Designing a minibinder against a Roseimaritima AAA+ ATPase domain-containing protein

Target sequence: MLSLEPTAQRRSGGPPTWRRSNPFATRFIRPGARGFVARHTADPIPDSDLIPGPDPARQIEQLAERFEQVRQAAITGPHGNGKTTLLHSLLPLLRQRFSPIHMWRLNRGERPPAALLAQVVRCNPERLLIIDGFEQLPRVLRYSIVRWMRWRSGRLLVTSHGPVSGLPTLWQAAVPHALARRLTLELLAEYEDFRDTMMACFEEHWQRGQRNLRDLWFAMYDDFERHRLA

Starting minibinder: DDEDYLRRNPDNIFVFPFIVDDGDDDDARYRVYIFYFHDDGSLTLLRRFQIRGDDLYDVYLKIDRFIDDDDDDDFFDFLFN

This is the structural model for those sequences.
């Protein structure tokens, strides 16, 4: 057995069934999870919810127009906030405006392909280079790509966890407060006795600046455990 | 003054390595240029040196590790001394 910490649920026999499951357990908040949370696809935030407002498709078109004007930009936001999803929603529009497009996705621990670096060196105003996961590159390589491509008037679109020096931010991918609040309430649908208390915790995290919904829910896991022991 | 500009904008640098000697072993030599990009589009050469690396990416990692030392003054001393 692996329980090193005090197990607060070990008082006097088994607790009621509501005490057996934390609504913020990873099985409920990951993409594709089944359960009491509203079903979320592999992309749990659809494009309409990423771009709040009455016409998300129009707003995505406006982002593509803005990128055409600035030539170089970043889509920023913490991991899990839909940067890659927004990039893929933009891609059909970018293909109408730019040709050719070269796109690279960098995952944690992956060495960038030599072809990516060659495309940076050989950049020109006619090509668009897209780097999804720009934060995975070493800092000096990031600086060098941005400055070299700017000096050469290359076209660059990246996704990153935060602002990228030398690039305007096209869009900061953040879950709107209303959507984050609604999704959190859905996780608490079966926990009415805790709902008001947990939503106060949610608002506190939000006021402190937490905008990554998965990280917020990890913190709320601990909040729930703390409060059910009280 | 170049040091003054860099201290205000430390991420305005460009590191440009290119291979000098590919040799028969896994340990190629690279000549590295570090430039500072000014707002008017001009460049200033801050440093030129040689370094060994497995490939271009390894060279960037070695330079990045030097910058990630907790003492920024060592990096500025390297660039300007």
């Amino acid at each position: 057995m692996l329980s090193l910490e005090p197990t607060a649920q070990r008082r006097s026999g088994g607790p009621p069934t509501w005490r057996r499951s934390n609504p913020f357990a990873t099985r409920f908040i990951r993409p594709g999870a089944r359960g009491f949370v509203a079903r979320h696809t592999a992309d749990p935030i659809p494009d309409s919810d990423l771009i709040p407002g009455p016409d998300p498709a129009r707003q995505i078109e406006q982002l593509a127009e803005r990128f055409e004007q600035v030539r170089q930009a970043a889509i920023t936001g913490p991991h899990g906030n839909g940067k890659t999803t927004l990039l893929h929603s933009l891609l059909p529009l970018l293909r109408q405006r730019f040709s050719p497009i070269h796109m690279w996705r960098l995952n944690r621990g992956e060495r960038p392909p030599a072809a990516l670096l060659a495309q940076v060196v050989r950049c020109n105003p006619e090509r668009l280079l897209i780097i999804d996961g720009f934060e995975q590159l070493p800092r000096v390589l990031r600086y060098s790509i941005v400055r070299w491509m700017r000096w050469r008037s290359g076209r660059l679109l990246v996704t990153s966890h935060g602002p990228v020096s030398g690039l305007p931010t096209l869009w900061q991918a953040a879950v709107p407060h209303a959507l984050a609040r609604r999704l959190t309430l859905e996780l608490l649908a079966e926990y009415e006795d805790f709902r008001d208390t947990m939503m106060a915790c949610f608002e506190e995290h939000w006021q402190r600046g937490q905008r990554n919904l998965r990280d917020l829910w990890f913190a709320m896991y601990d909040d729930f455990e703390r409060h059910r022991l009280a | 003054d170049d040091e003054d500009y860099l201290r205000r904008n430390p991420d305005n640098i460009f590191v440009f390595p290119f291979i000098v000697d590919d040799g028969d072993d896994d340990d190629a030599r690279y000549r590295v240029y570090i430039f500072y990009f000014h707002d008017d589009g001009s460049l200033t050469l801050l440093r030129r040196f040689q370094i060994r690396g497995d490939d271009l990416y390894d060279v960037y990692l070695k330079i990045d590790r030097f910058i990630d030392d907790d003492d920024d003054d060592d990096f500025f001393d390297f660039l300007f001394n």

All structures and binding effects described here were computed, not measured.

Mutant 1. Phe14Leu changed a residue in the binder's first strand that lay against the target's Ser144 and Trp148. Ile67Leu, in its second helix, changed one that touched the target's Val140 and made a backbone hydrogen bond to Arg139. The mutant was a better predicted binder and became the running best. Both leucines kept the packing partners, while the hydrogen bond disappeared, so the contacts did not explain the gain.

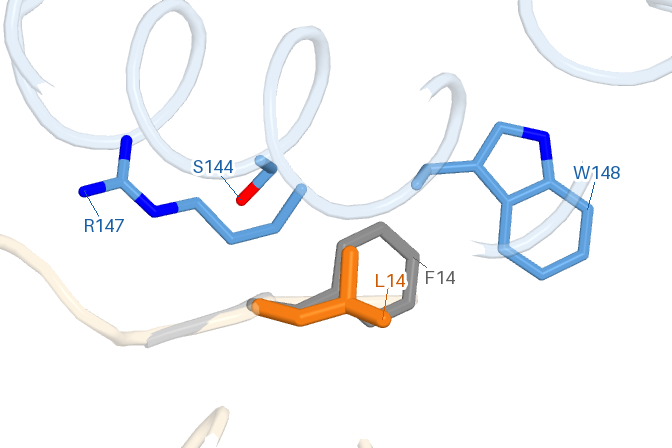
Phe14Leu beside the target's Ser144, Arg147 and Trp148, with the old side chain gray, the new one orange and target residues blue. Each close-up shows one of several predicted models, with close polar atoms joined by dashes; the discussion ignores those that don't recur across predictions.

Mutant 2. Three replacements came together: Asp11Lys, Val15Thr and Tyr57Lys. In a binder loop, Asp11 had touched the target's Tyr143 and hydrogen-bonded to Arg147 and Ser165. Val15's backbone had bonded to the target's Ser144, and Tyr57, in the second helix, had rested on Arg111, Pro112, Pro138 and Leu141. The modelled interaction got much weaker, and no reliable pose emerged. Each lysine brought positive charge toward a target arginine, which may have caused repulsion.

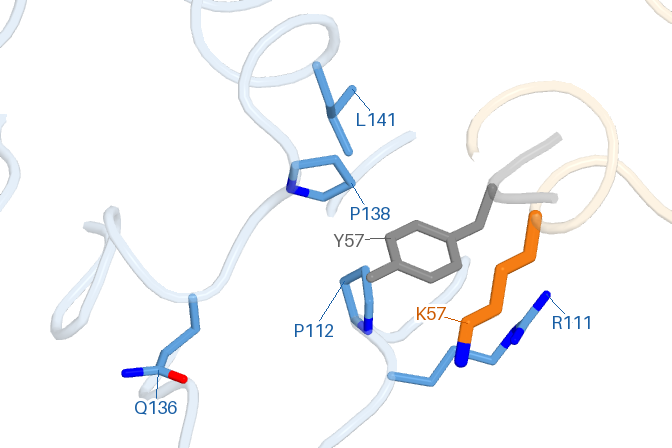
Tyr57Lys overlaid near the target's Arg111, Pro112, Pro138 and Leu141.

Mutant 3. Asp11Leu altered the same loop residue, Ile13Tyr a strand contact with the target's Tyr143, and Tyr60Phe a helix contact with its Val140 and Leu141. The combination was expected to reduce affinity sharply. The binder could not be placed with confidence. Leucine lacks aspartate's hydrogen-bonding side chain, though added bulk at 13 or the missing hydroxyl at 60 could also have mattered.

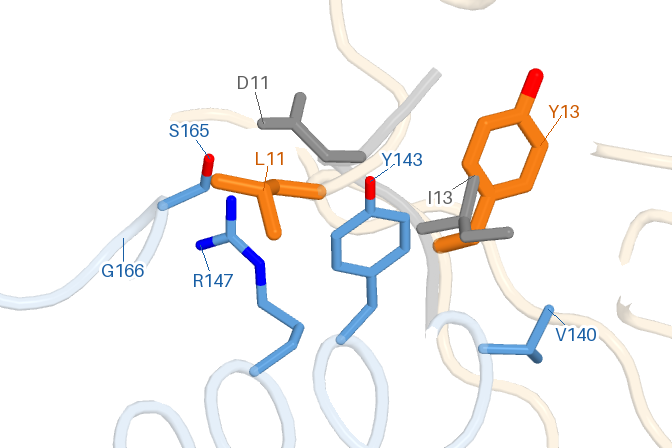
Asp11Leu and Ile13Tyr with the target's Val140, Tyr143, Arg147 and Ser165.

Mutant 4. This mutant combined Phe37Lys, Asp55Thr and Asp64Ala. Phe37, on the second strand, had nestled against the target's Arg147, Arg150 and Trp151, and the loop residue Asp55 had formed a salt bridge with Arg111. Asp64, in the second helix, had hydrogen-bonded to the target's backbone at Arg139 and Val140. It was a far poorer predicted binder, without a dependable pose. Removing two polar anchors while putting lysine among arginines offered several plausible causes.

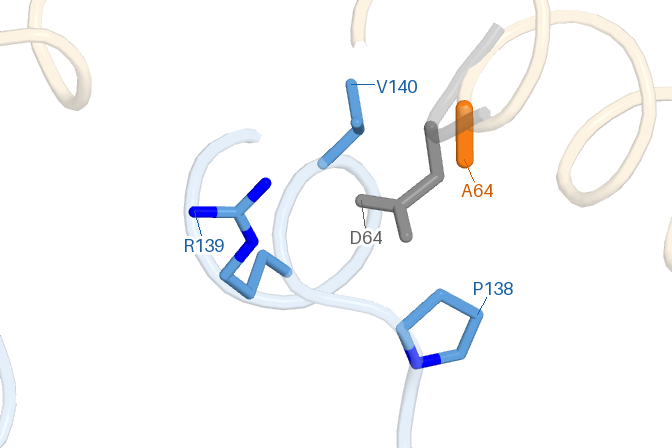
Asp64Ala overlaid beside the target's Pro138, Arg139 and Val140.

Mutant 5. Asp58Glu, Ile63Met and Asp68Asn all fell in the second helix. The old residues had respectively grazed the target's Arg111, leaned on Val140 and formed a salt bridge with Arg139. These replacements were computed to be strongly unfavorable, and the complex became uncertain. Asparagine resembles aspartate in shape but has no charge, making the salt bridge one likely casualty.

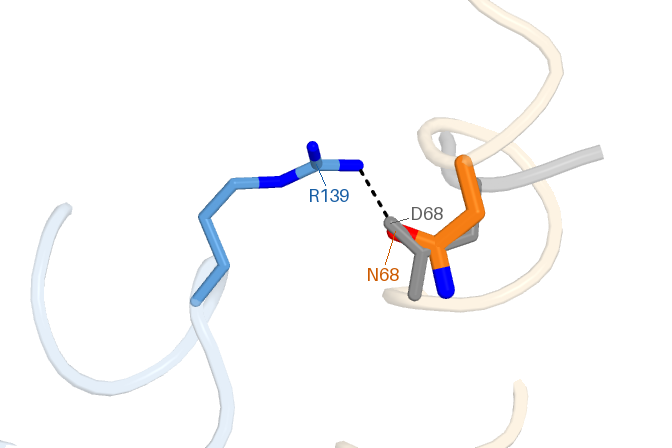
Asp68Asn next to the target's Arg139.

Mutant 6. Ile13Thr and Tyr57Leu changed the residues lying against the target's Tyr143 and its proline-rich patch, respectively. The result was expected to be a much weaker binder and yielded no trustworthy pose. Threonine is smaller and more polar than isoleucine, and leucine lacks tyrosine's flat ring, so packing may have suffered at either site.

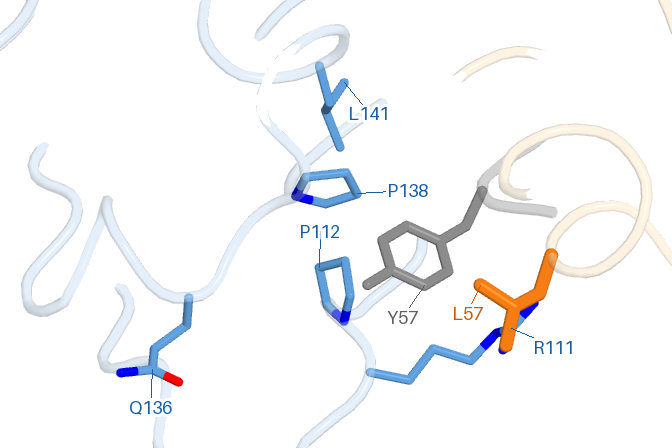
Tyr57Leu overlaid near the target's Arg111, Pro112, Pro138 and Leu141.

Mutant 7. Asp11Trp, Leu14Tyr and Leu43Met replaced the loop's hydrogen-bonding aspartate, the leucine against the target's Ser144 and Trp148, and a third-strand contact with its Trp151. The modelled interaction got weaker. Trp11 lay against the target's Ser165 and Gly166 without the former hydrogen bonds, Tyr14 kept the same partners, and Met43 made no lasting contact. The binder's Pro10 reached the target's Tyr143, but Ile13, Phe16 and Asp64 each lost packing, suggesting that the larger side chains disturbed the fit.

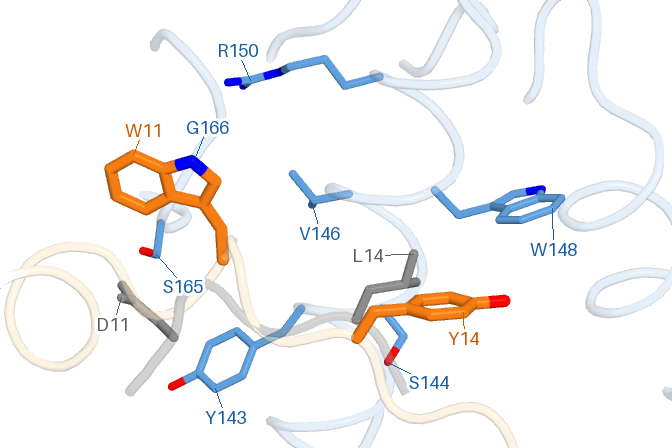
Asp11Trp and Leu14Tyr with the target's Tyr143, Ser144, Trp148, Ser165 and Gly166.

Mutant 8. Leu14Val and Phe37Leu shrank the side chains beside the target's Trp148 and Trp151, while Asp68Ile replaced the salt-bridge partner of its Arg139. Together they were expected to reduce affinity greatly. No convincing pose was found, perhaps because less surface covered the tryptophans and the charge pair could no longer form.

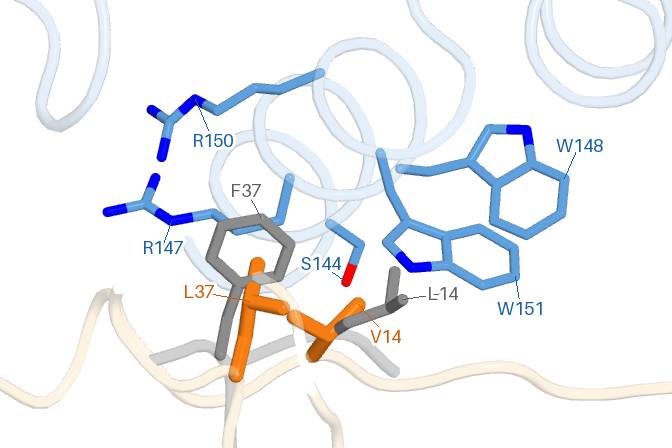
Phe37Leu and Leu14Val overlaid near the target's Ser144, Arg147, Trp148, Arg150 and Trp151.

Mutant 9. Asp11Pro, Tyr57Gln and Ile63Lys changed the loop's link to the target's Arg147 and Ser165, the ring on its prolines, and a contact with its Val140. This set was computed to be highly unfavorable. The binder adopted another pose, with positions 11 and 57 off the target and Lys63 against the target's Pro31. Polar side chains probably suited the original nonpolar patches badly.

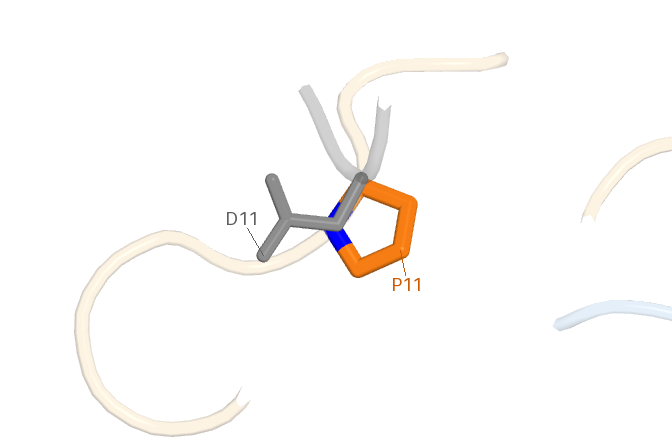
An overlay showing the binder's Asp11Pro replacement.

Mutant 10. Tyr57Trp, Tyr60Arg and Leu67Phe reworked the helix face that had covered the target's Pro112, Pro138, Val140 and Leu141. The mutant was a poorer predicted binder. It docked differently, with none of the new residues holding a steady contact. Larger rings and a positive charge may have been hard to accommodate at the old site.

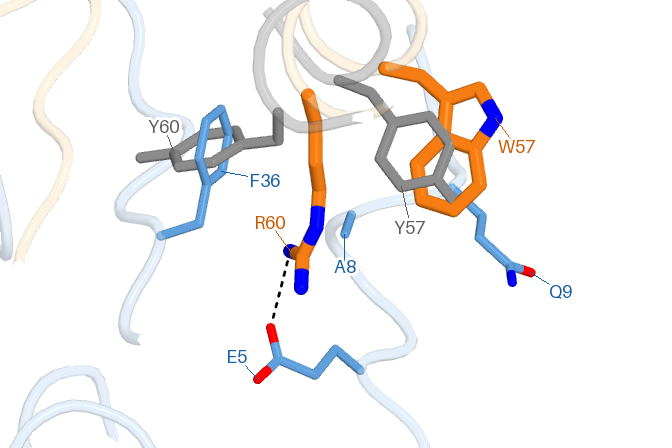
Tyr57Trp and Tyr60Arg in an overlay with the target's Glu5, Ala8, Gln9 and Phe36.

Mutant 11. The replacements were Ile13Leu, Gln50Asp and Asp64Ser. Ile13 had rested on the target's Tyr143, third-strand Gln50 had no regular partner, and Asp64 had touched the target's Pro138 and Val140 while bonding to the nearby backbone. The modelled interaction got stronger, making this the running best. Ser64 kept both backbone bonds, Leu13 only brushed the target, and Asp50 stayed clear. Leu14 gained the target's Arg147 and Leu67 its Arg139, although Tyr57 lost Leu141. Serine may have supplied the same hydrogen bonds with less crowding.

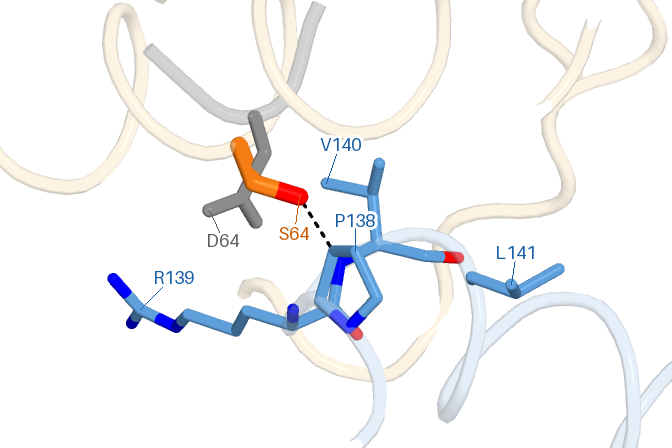
Asp64Ser beside the target's Pro138, Arg139, Val140 and Leu141.

Mutant 12. Gly41Ala changed a third-strand residue just within reach of the target's Trp151. Leu61Ile and Leu67Phe changed helix residues touching its Pro138 and Arg139. The mutant was expected to be a weaker binder. Yet Ala41 gained a backbone hydrogen bond to the target's Trp151, Ile61 kept its partner, and Phe67 bonded through its backbone to Arg139 and added Val140 and Tyr143. These richer contacts left the decline unexplained.

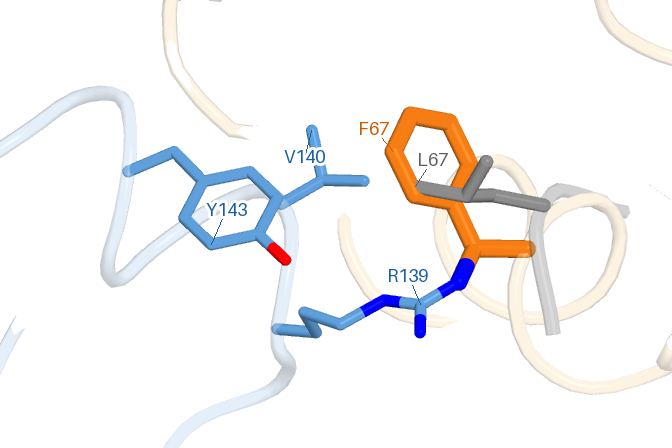
Leu67Phe with the target's Arg139, Val140 and Tyr143.

Mutant 13. Leu13Ile and Ser64Asp restored two starting residues while keeping Asp50. Leu13 had skimmed the target's Tyr143, Ser144 and Arg147, and Ser64 had bonded to its backbone at Arg139 and Val140. The reversal was computed to be unfavorable. The pose shifted, with Ile13 back on the target's Tyr143 and Asp64 adding a salt bridge to Arg139. The contacts gave no clear reason, but the comparison suggested that Leu13, Ser64 or both had contributed to the gain in mutant 11.

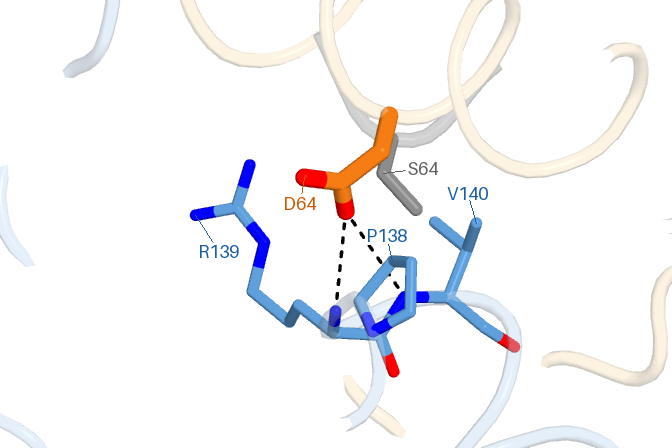
Ser64Asp in an overlay with the target's Pro138, Arg139 and Val140.

Mutant 14. Phe16Leu and Leu43Phe altered strand contacts with the target's Trp148 and Trp151, and Tyr57Ala trimmed the residue on its Arg111, Pro112 and Pro138. A far poorer predicted binder resulted, with no well-defined pose. Alanine could hardly cover the surface that tyrosine had, though the strand replacements may have shared the blame.

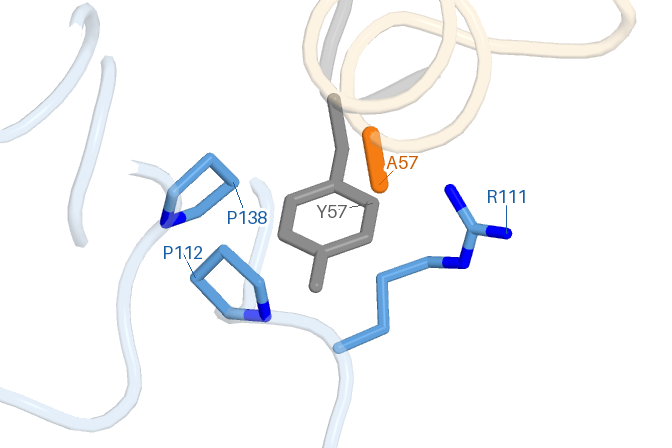
Tyr57Ala overlaid near the target's Arg111, Pro112 and Pro138.

Mutant 15. Leu14Asp and Phe18Ser both lay in the first strand. Leu14 had sat against the target's Ser144, Arg147 and Trp148, whereas Phe18 had no consistent target contact. The modelled interaction weakened greatly, leaving the pose unresolved. Burying a charge beside tryptophan was probably costly despite the nearby arginine, and losing Phe18 may have unsettled the binder's own fold.

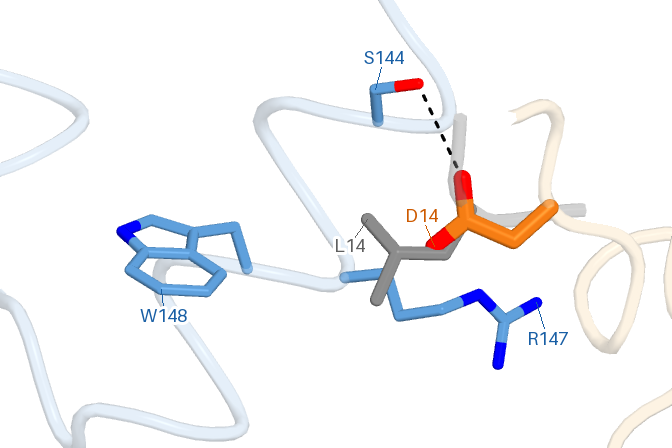
Leu14Asp beside the target's Ser144, Arg147 and Trp148.

Mutant 16. Phe16Met, Gly53Ala and Leu61Glu changed a contact with the target's Trp148, a third-strand residue without a steady partner, and a contact with the target's Pro138. They were expected to enhance affinity, and all three were kept. Met16 and Glu61 retained those partners, and Ala53 stayed off the target. Tyr57 left the target's Pro138 for Pro113 and Leu117, hydrogen-bonding to the Pro113 backbone. That reseating may have helped, as may extra negative charge near an arginine-rich surface, but no single replacement could be credited.

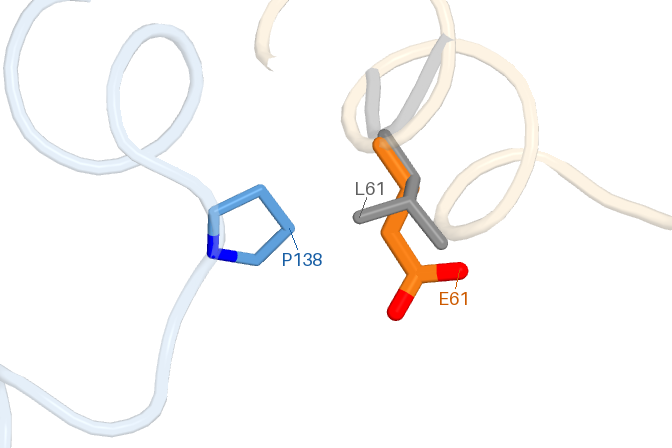
Leu61Glu next to the target's Pro138.

Mutant 16 was the best design overall, a far better predicted binder than the start, with a confidently modelled interface. It carried Ile13Leu, Phe14Leu, Phe16Met, Gln50Asp, Gly53Ala, Leu61Glu, Asp64Ser and Ile67Leu.

Final minibinder: DDEDYLRRNPDNLLVMPFIVDDGDDDDARYRVYIFYFHDDGSLTLLRRFDIRADDLYDVYEKISRFLDDDDDDDFFDFLFN

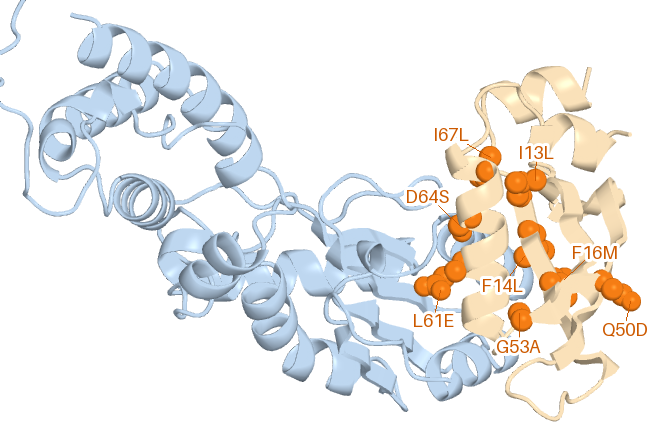
The final complex, with the target pale blue, the binder pale orange and side chains that differ from the start as orange spheres.

Because replacements always came in groups, the lessons for individual positions remain inferences. On the binder's strands, the predictions favor nonpolar cover for the target's tryptophans: Leu14 and Met16 on Trp148, and Phe37 and Leu43 on Trp151. Val15 adds a backbone hydrogen bond to the target's Ser144. Along the helix, they favor Tyr57 against the target's Pro112, Pro113, Leu117 and Leu141, supported by Leu56, Tyr60 and Ile63. They also favor leucine at 67 and a small hydrogen-bonding serine at 64, paired with Leu13.

Around that packing, the predictions favor acids facing the target's arginines: Asp11 for Arg147, Asp55 for Arg111 and Asp68 for Arg139. They argue against neutralizing those acids, adding lysine or arginine at the interface, or putting a charge at 14 or phenylalanine at 67. Every mutant that replaced Asp11 or Tyr57 was a poorer predicted binder, so both are best kept.